# Editing a minibinder against a DUF7674 family protein from Vibrio vulnificus

The binder covers a largely helical, acidic surface on its target, a DUF7674 family protein from Vibrio vulnificus. Aspartates and glutamates lie there among a tyrosine, a histidine and several aliphatic side chains. The starting design, 93 residues long, meets this surface mainly through its N-terminal end and helices 1 and 4.

Target sequence: MKRSISSASFILQLIEVVPELRVVYDEHIADYDELLEHVFMADVTRFAECLFAQKSHSDTLSRLIMFIDKAYSSDDEELKELISVSFLENISKKDNTYLEFISLLSPELKLELSKYD

Starting binder sequence: MRRRLREELAAVLERAGLSDSLEYILRIAEGAPEDPEEAAEAFKEFLEEKKEKKGLDSKVLKKLIDLIAELASFRSFRDNKDLFRAEGRKVVR

Predicted structure:
Amino acid sequence: MKRSISSASFILQLIEVVPELRVVYDEHIADYDELLEHVFMADVTRFAECLFAQKSHSDTLSRLIMFIDKAYSSDDEELKELISVSFLENISKKDNTYLEFISLLSPELKLELSKYD
Amino acid sequence: MRRRLREELAAVLERAGLSDSLEYILRIAEGAPEDPEEAAEAFKEFLEEKKEKKGLDSKVLKKLIDLIAELASFRSFRDNKDLFRAEGRKVVR
């Protein structure tokens, strides 16, 4: 069975699951006049790191991480690449909360992240 | 290979009238040259050669730099985006 979620379709679905990302999306469109999927996903990483640092939005962060994990478990290699290259690789290893933040990731996501060590 | 990211970059270049430059830009993103100052100078020289193109403006420059940085996961470009932006601003208004 072939499941295909395009990168653009994934991003729209992510915003549906995490409506808080609408602000990030609107700012992105203002900057570029279009959706640059890999640039946007890098901003999703920064958004997730900000939520973790605040500690007051754990439900939002949980919904975000769960949906990304679901997408990474798909058979869509382009979607998996988007998540790896643009979400995972952009996690800041310099943050003093790095180890605690990445502990939220599923084993599959952590394994993929380890490729960037 | 990063096919979708390459396609996004190619589309931006095509809309700016720079579709013949894809391979050159990809070499910069892949770390040729490896030295960040040499790479930034090569990027500036590219922009100087193309500055008369009507499609090359500050917004296109921002798109190019940000997409190249996402493509260049193992190279100094990502760590030196401010250098590339500074060199680009010398050429593109």
């Amino acid at each position: 069975m072939k499941r295909s979620i395009s990168s653009a379709s994934f991003i729209l679905q992510l915003i549906e699951v995490v409506p808080e990302l609408r602000v990030v999306y609107d700012e992105h469109i203002a900057d570029y006049d279009e959706l640059l999927e890999h640039v946007f996903m890098a901003d999703v990483t920064r958004f997730a790191e900000c939520l973790f640092a605040q500690k007051s939005h754990s439900d939002t962060l949980s919904r975000l991480i769960m949906f990304i994990d679901k997408a990474y478990s798909s058979d869509d290699e382009e979607l998996k690449e988007l998540i790896s290259v643009s979400f995972l690789e952009n996690i800041s290893k310099k943050d003093n909360t790095y180890l605690e933040f990445i502990s939220l990731l599923s084993p599959e996501l952590k394994l993929e992240l380890s490729k960037y060590d | 290979m990063r096919r979708r990211l390459r396609e996004e970059l190619a589309a931006v270049l095509e809309r700016a009238g720079l579709s013949d430059s894809l391979e050159y830009i990809l070499r910069i993103a892949e770390g040729a040259p490896e030295d960040p100052e040499e790479a930034a100078e090569a990027f500036k020289e590219f922009l100087e050669e193309k500055k008369e193109k009507k499609g090359l403006d500050s917004k296109v420059l921002k798109k190019l730099i940000d997409l190249i940085a996402e493509l260049a996961s193992f190279r100094s470009f990502r760590d030196n985006k401010d250098l590339f932006r500074a060199e680009g601003r010398k050429v593109v208004r």

All structures and binding outcomes here are computational predictions, and none has been measured. Each mutant is made from, and compared with, the reference: the best design so far, initially the starting one. Residues belong to the binder unless marked as the target's.

Mutant 1 combines R15I and L67I. R15, on helix 1, forms a salt bridge with target E34, while L67, on helix 4, packs against target L36 and V39. The mutant underperforms the reference in silico by a wide margin, and no reliable binding pose emerges. Isoleucine cannot replace the charge at 15, and its branch near the backbone may fit poorly at 67. Either edit could be responsible.

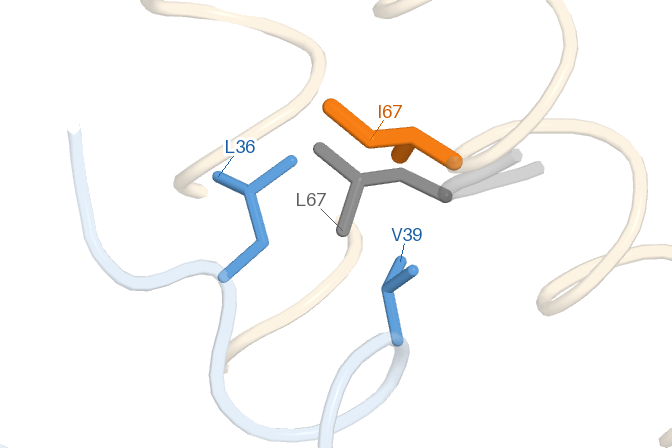
L67I beside target L36 and V39, with the old side chain in gray, the new one in orange and target residues in blue. Dashes in these pictures mark polar contacts in a single prediction; the text follows the consensus of the predictions, so the two can differ.

Mutant 2 carries M1R and K62L. M1 only grazes target E81, and K62, on helix 4, lies against target D31 and Y32. This pair outperforms the starting design in silico and becomes the reference. R1 remains peripheral, brushing target E81 and V85, while L62 keeps the lysine's packing partners. Elsewhere, R78 gains a salt bridge to target E49 and a hydrogen bond to the backbone of target N90, though it also nears the positive target R46. Leucine plausibly suits the tyrosine ring, but its contribution cannot be separated from that of R1.

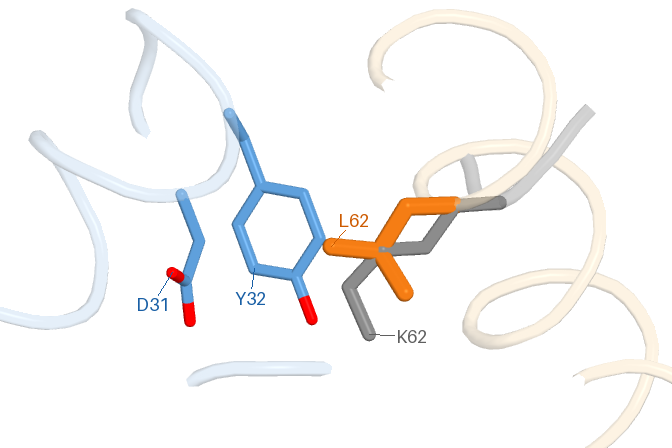
K62L beside target D31 and Y32.

Mutant 3 introduces R4T and L67R. R4, on helix 1, forms salt bridges with target E37 and E78 and also contacts target S7, H38 and E81. L67 rests on target L36 and V39. In silico, the result greatly underperforms the reference. The binder adopts a different pose, in which T4 has no lasting contact and R67 hydrogen-bonds to target Y32 and pairs with target D43. That new salt bridge apparently cannot repay the loss of R4's network and the leucine's packing.

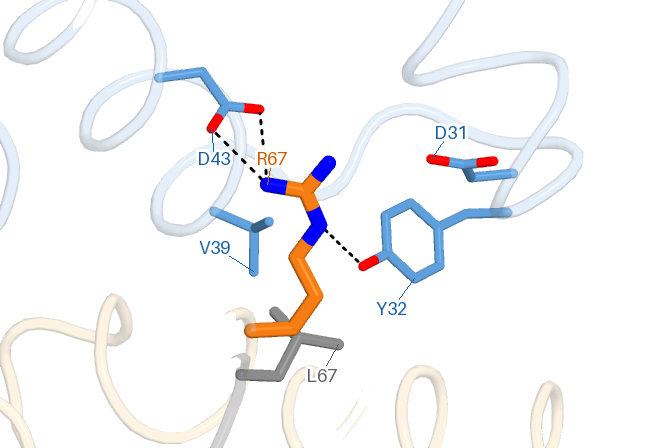
L67R with target D31, Y32, V39 and D43, the old binder laid onto the new pose.

Mutant 4 pairs L67V with K81S. L67 covers target L36 and V39, and K81, on helix 5, packs against target E89 and N90 and forms a salt bridge with the glutamate. The mutant heavily underperforms in silico, with no dependable pose. Both replacements are shorter, so valine may fall short of the hydrophobic patch while serine gives up the charge pair.

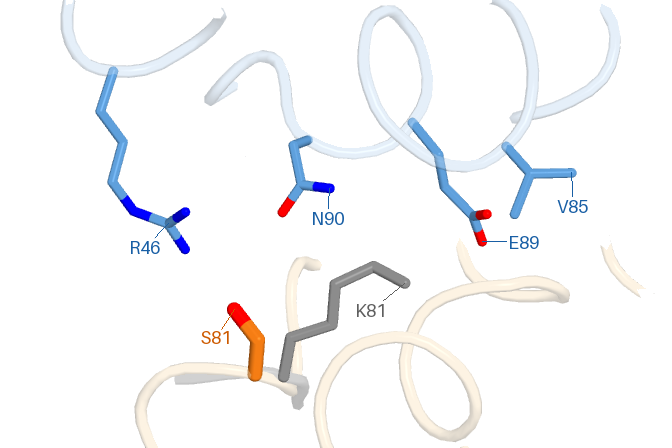
K81S with target R46, V85, E89 and N90, the mutant laid onto the reference pose.

Mutant 5 makes the edits E70R and R89T. E70, on helix 4, hydrogen-bonds to target N90, whereas R89 has only a glancing contact with target Y32. The combination underperforms badly in silico and cannot be placed on the target with confidence. E70R is the likelier cause, since it replaces a hydrogen-bond acceptor with a bulky donor. Even on an acidic target, a particular site may need a carboxylate.

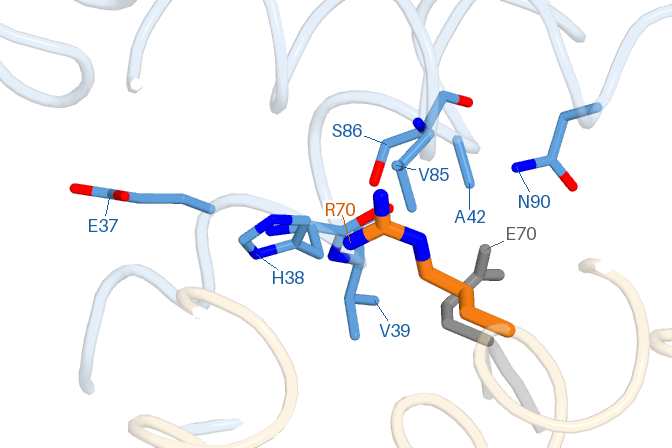
E70R with target E37, H38, V39, A42, V85, S86 and N90, the mutant laid onto the reference pose.

Mutant 6 contains E8M and F77W. E8, on helix 1, packs against target L36 and E37 and hydrogen-bonds to the backbone of target E37 and H38, as well as to the histidine side chain. F77, in a loop, touches target Y116. Here the design strongly underperforms in silico. The pose shifts, M8 retains only target L36, and W77 has no stable partner. L67 and D79 also lose their packing. The hydrogen bonds of E8 probably help position the binder, despite the like charge of target E37, although the larger ring at 77 may also disturb the fit.

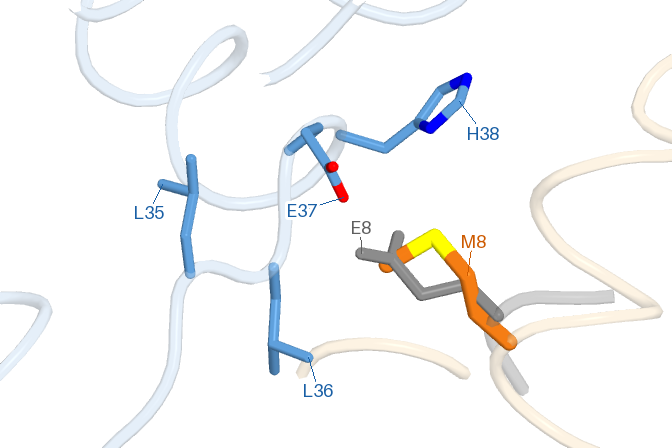
E8M beside target L35, L36, E37 and H38.

Mutant 7 joins R1N to L62E. R1 skims target E81 and V85, and L62 packs against target D31 and Y32. The mutant severely underperforms the reference in silico, and its pose is uncertain. Glutamate at 62 would put a negative charge beside target D31, a repulsion that neither lysine nor leucine brings. Losing the positive charge at position 1 may contribute too.

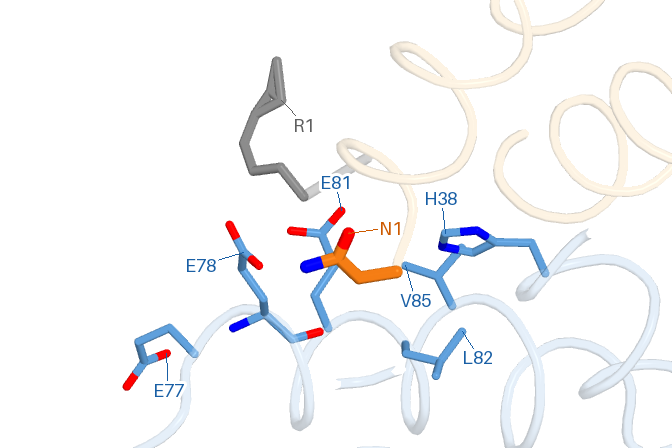
R1N with target H38, E77, E78, E81, L82 and V85, the mutant laid onto the reference pose.

Mutant 8 couples L5F with L62E. L5, on helix 1, sits against target H38, and L62 against target D31 and Y32. Again the design underperforms by a large margin in silico, with no credible pose. The shared edit strengthens the suspicion that an acid is unwelcome at 62. Phenylalanine might crowd the histidine, but this pairing cannot establish that.

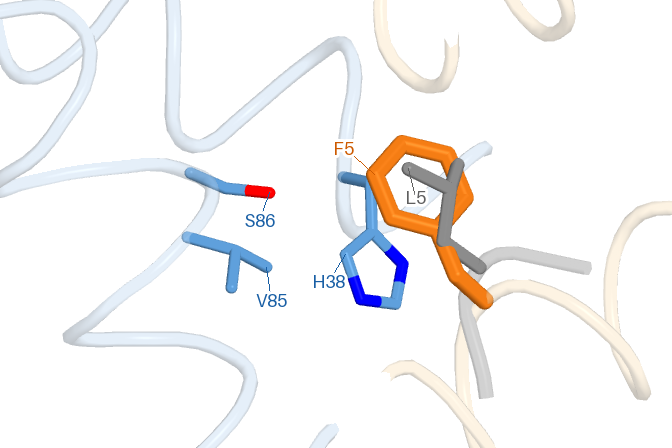
L5F beside target H38, V85 and S86.

Mutant 9 has K63L and E70D, both on helix 4. K63 lies along target Y32, E34 and L36 and forms a salt bridge with the glutamate. E70 hydrogen-bonds to target N90. These edits substantially underperform in silico and leave the pose unresolved. Leucine offers packing without the charge, and aspartate keeps the charge at 70 but may be too short to reach its partner.

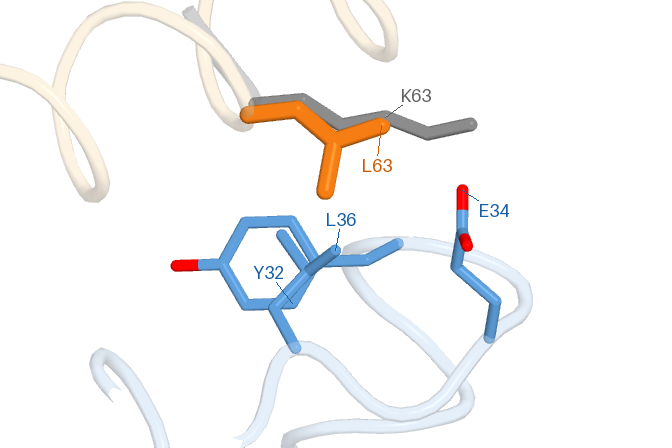
K63L with target Y32, E34 and L36, the mutant laid onto the reference pose.

Mutant 10 brings together R1S and D79E. R1 lightly touches target E81 and V85, while D79, on helix 5, packs against target K94 and forms a salt bridge with it. The mutant greatly outperforms the reference in silico and takes its place, with L62 retained. S1 is still marginal. E79 keeps the packing on target K94 but exchanges the salt bridge for a hydrogen bond to target S92. In addition, R4 now packs against target S4 and E81, and S76 hydrogen-bonds to target E89. The longer acid may let the binder settle better, or the smaller first residue may free room for R4.

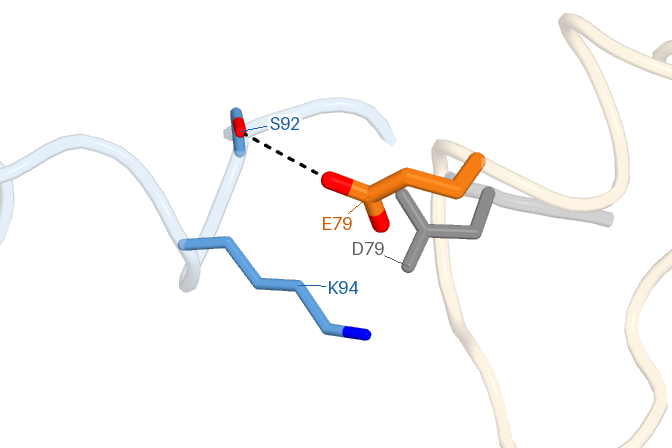
D79E beside target S92 and K94.

Mutant 11 consists of I25L and R75E. I25, on helix 2, has no persistent target contact, and the loop residue R75 just brushes target K93. In silico, it underperforms the new reference by a long way. Neither new residue holds on to the target. K81 gains a hydrogen bond to target N90 but approaches target R46, S76 lets go of target E89, and R4 leaves target S4. The edited residues' own contacts do not explain so large a drop, which suggests an indirect effect on the loop or fold.

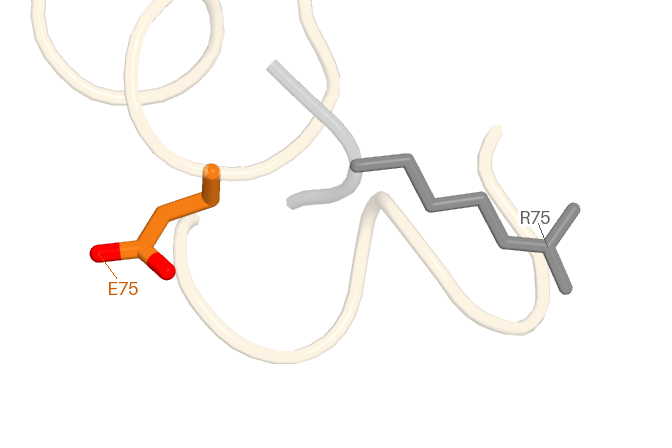
R75E, with the old binder laid onto the new pose and no target residue near enough to draw.

Mutant 12 combines L5V and R75E. L5 packs against target H38, and R75 is at the fringe of target K93. This design also greatly underperforms in silico. V5 still meets the histidine and E75 has no steady partner. K81 again bonds to target N90, but R3 and R4 lose their backbone hydrogen bonds to target E81, and R4 comes off target S4. Valine, a poorer helix former, may unsettle the start of helix 1, though R75E is equally suspect.

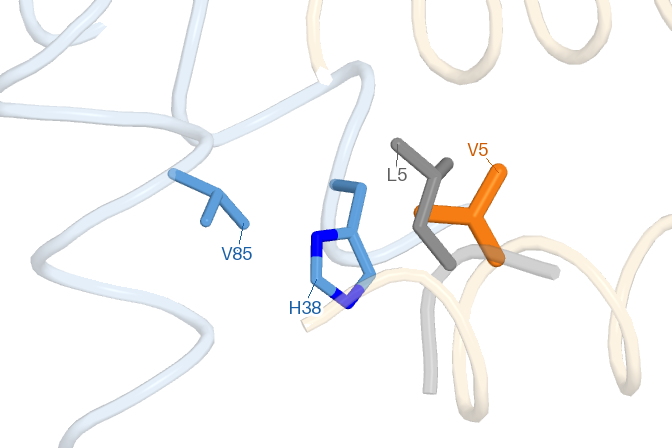
L5V beside target H38 and V85.

Mutant 13 carries K63L and S73Y. K63 pairs with target E34 and packs on target Y32 and L36, while S73, in a loop, scarcely reaches target E89. The mutant underperforms sharply in silico, yielding no trustworthy pose. Tyrosine may be too bulky at 73, but seeing this result with K63L in another pairing points toward the lost lysine.

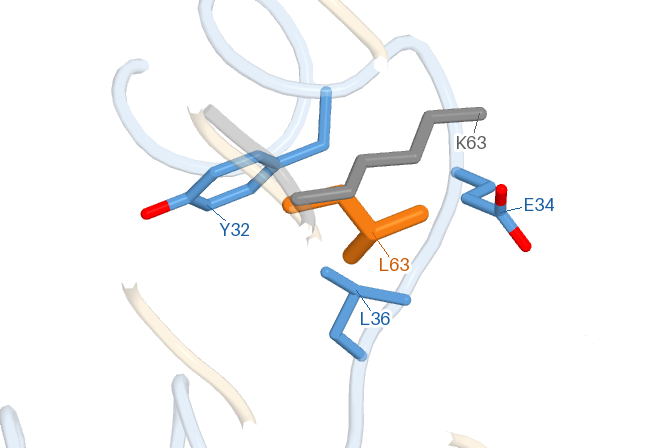
K63L with target Y32, E34 and L36, the mutant laid onto the reference pose.

Mutant 14 introduces R3D and S76E. The binder's R3 forms a salt bridge with target E78 and a backbone hydrogen bond to target E81. S76, in a loop, hydrogen-bonds to target E89 and packs against it and target Y116. The pair underperforms the reference in silico, plainly though not drastically. D3 keeps only the backbone bond, E76 has no lasting contact, and the salt bridges from K81 to target E89 and from D82 to target R46 disappear. Both edits put an acid where the partner was a glutamate, so repulsion is a reasonable explanation.

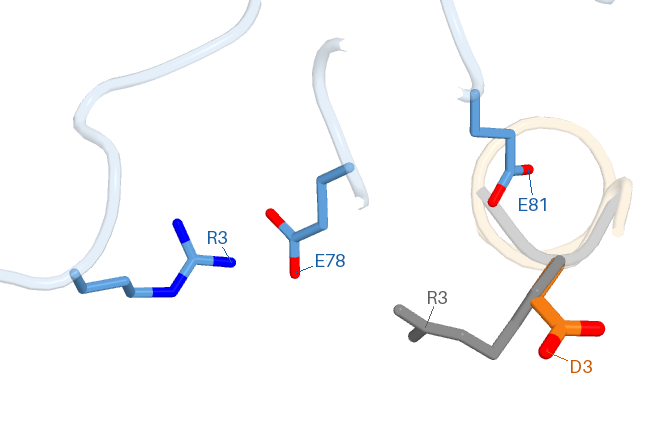
Binder R3D beside target R3, E78 and E81.

Mutant 15 pairs R75E with K81R. R75 grazes target K93, and K81 packs against target E89 in a salt bridge. In silico, the mutant heavily underperforms. E75 makes a backbone hydrogen bond to target E89, but R81 loses that glutamate and lies near the like-charged target R46. The S76 contacts with target E89 and the R4 packing on target S4 also go. Arginine may be a poor stand-in for lysine here, although R75E has accompanied a large drop with each of its partners.

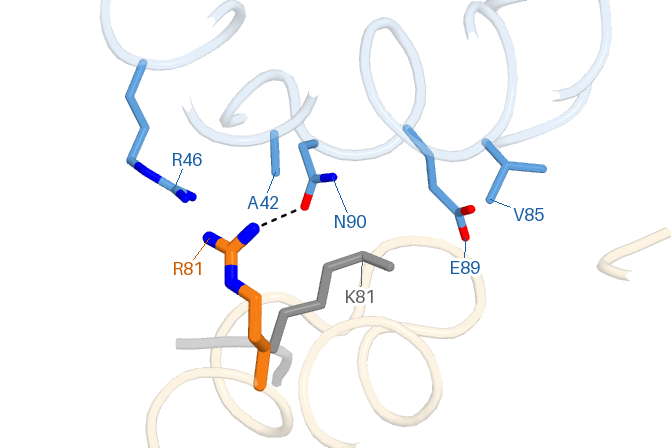
K81R beside target A42, R46, V85, E89 and N90.

Mutant 16 makes the helix 5 edits R78Q and E79Q. R78 pairs with target E49, hydrogen-bonds to the backbone of target N90 and packs against target N90 and S92, near target R46. E79 contacts target S92 and K94. The neutral version greatly underperforms in silico. The pose moves, neither glutamine keeps a steady contact, and R4, L62 and K81 each lose some packing. Polarity alone seems insufficient, and one or both charges probably anchor this edge.

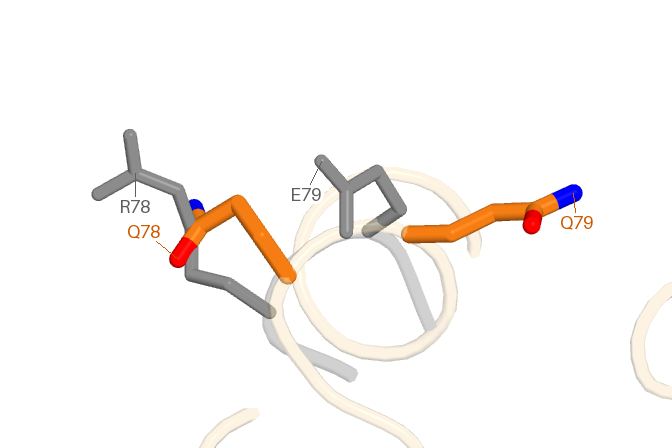
R78Q and E79Q, with the old binder laid onto the new pose and no target residue near enough to draw.

Mutant 17 contains S1N and K63H. S1 hardly touches target E81 and V85, whereas K63 spans target Y32, E34 and L36. The design underperforms severely in silico, without a well-defined pose. Histidine is shorter than lysine and mostly neutral, so it probably cannot sustain the salt bridge to target E34. An effect of asparagine at position 1 cannot be excluded.

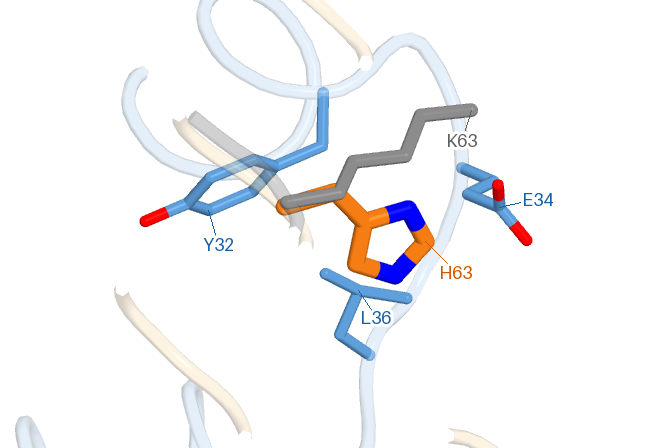
K63H with target Y32, E34 and L36, the mutant laid onto the reference pose.

Mutant 18 combines K59L and K63F on helix 4. K59 hydrogen-bonds to the backbone of target A30, packs against target D31 and D33, and forms a salt bridge with the latter. K63 pairs with target E34 beside target Y32 and L36. The mutant underperforms by a wide margin in silico and has no convincing pose. Hydrophobic replacements would cover an acidic loop without compensating its charges, which likely outweighs any added packing.

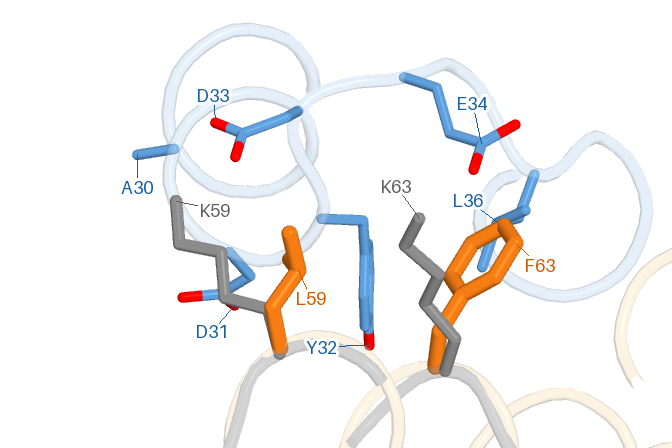
K63F and K59L with target A30, D31, Y32, D33, E34 and L36, the mutant laid onto the reference pose.

The best design overall is mutant 10, which differs from the start by M1S, K62L and D79E. It greatly outperforms the starting design in silico, and its interface is predicted with confidence.

Final binder sequence: SRRRLREELAAVLERAGLSDSLEYILRIAEGAPEDPEEAAEAFKEFLEEKKEKKGLDSKVLLKLIDLIAELASFRSFRENKDLFRAEGRKVVR

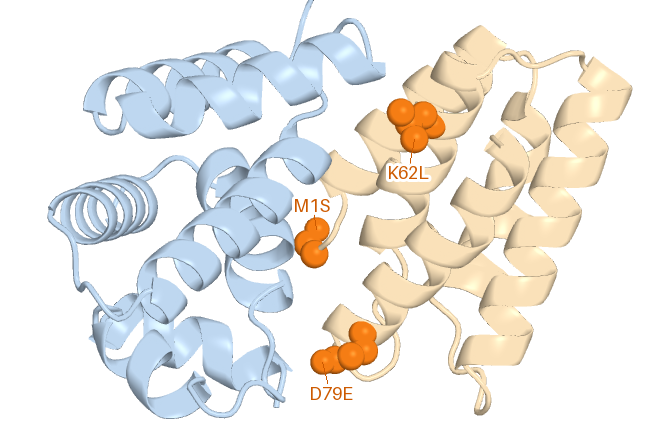
The whole final complex, with the target in pale blue, the binder in pale orange and the side chains that differ from the start as orange spheres.

The predictions favor a binder that meets this target's acids with long, positive side chains: R3 and R4 at target E78, R4 also at target E37, R15 and K63 at target E34, K59 at target D33, R78 at target E49, and R2 and K81 at target E89. Among these contacts, they favor leucines at 5, 62 and 67, against target H38, Y32 and the L36/V39 patch respectively. Hydrogen bonds complete the fit, from E8 to target E37 and H38, D66 to target Y32, E70 to target N90, S76 to target E89 and E79 to target S92.

The predictions argue against removing the charge at 63, replacing L67 with a beta-branched or charged residue, and introducing acids at 3, 62, 75 or 76. Because every edit came with a partner, the best-supported warnings are those that recur across pairings, at 62, 63, 67, 70 and 75.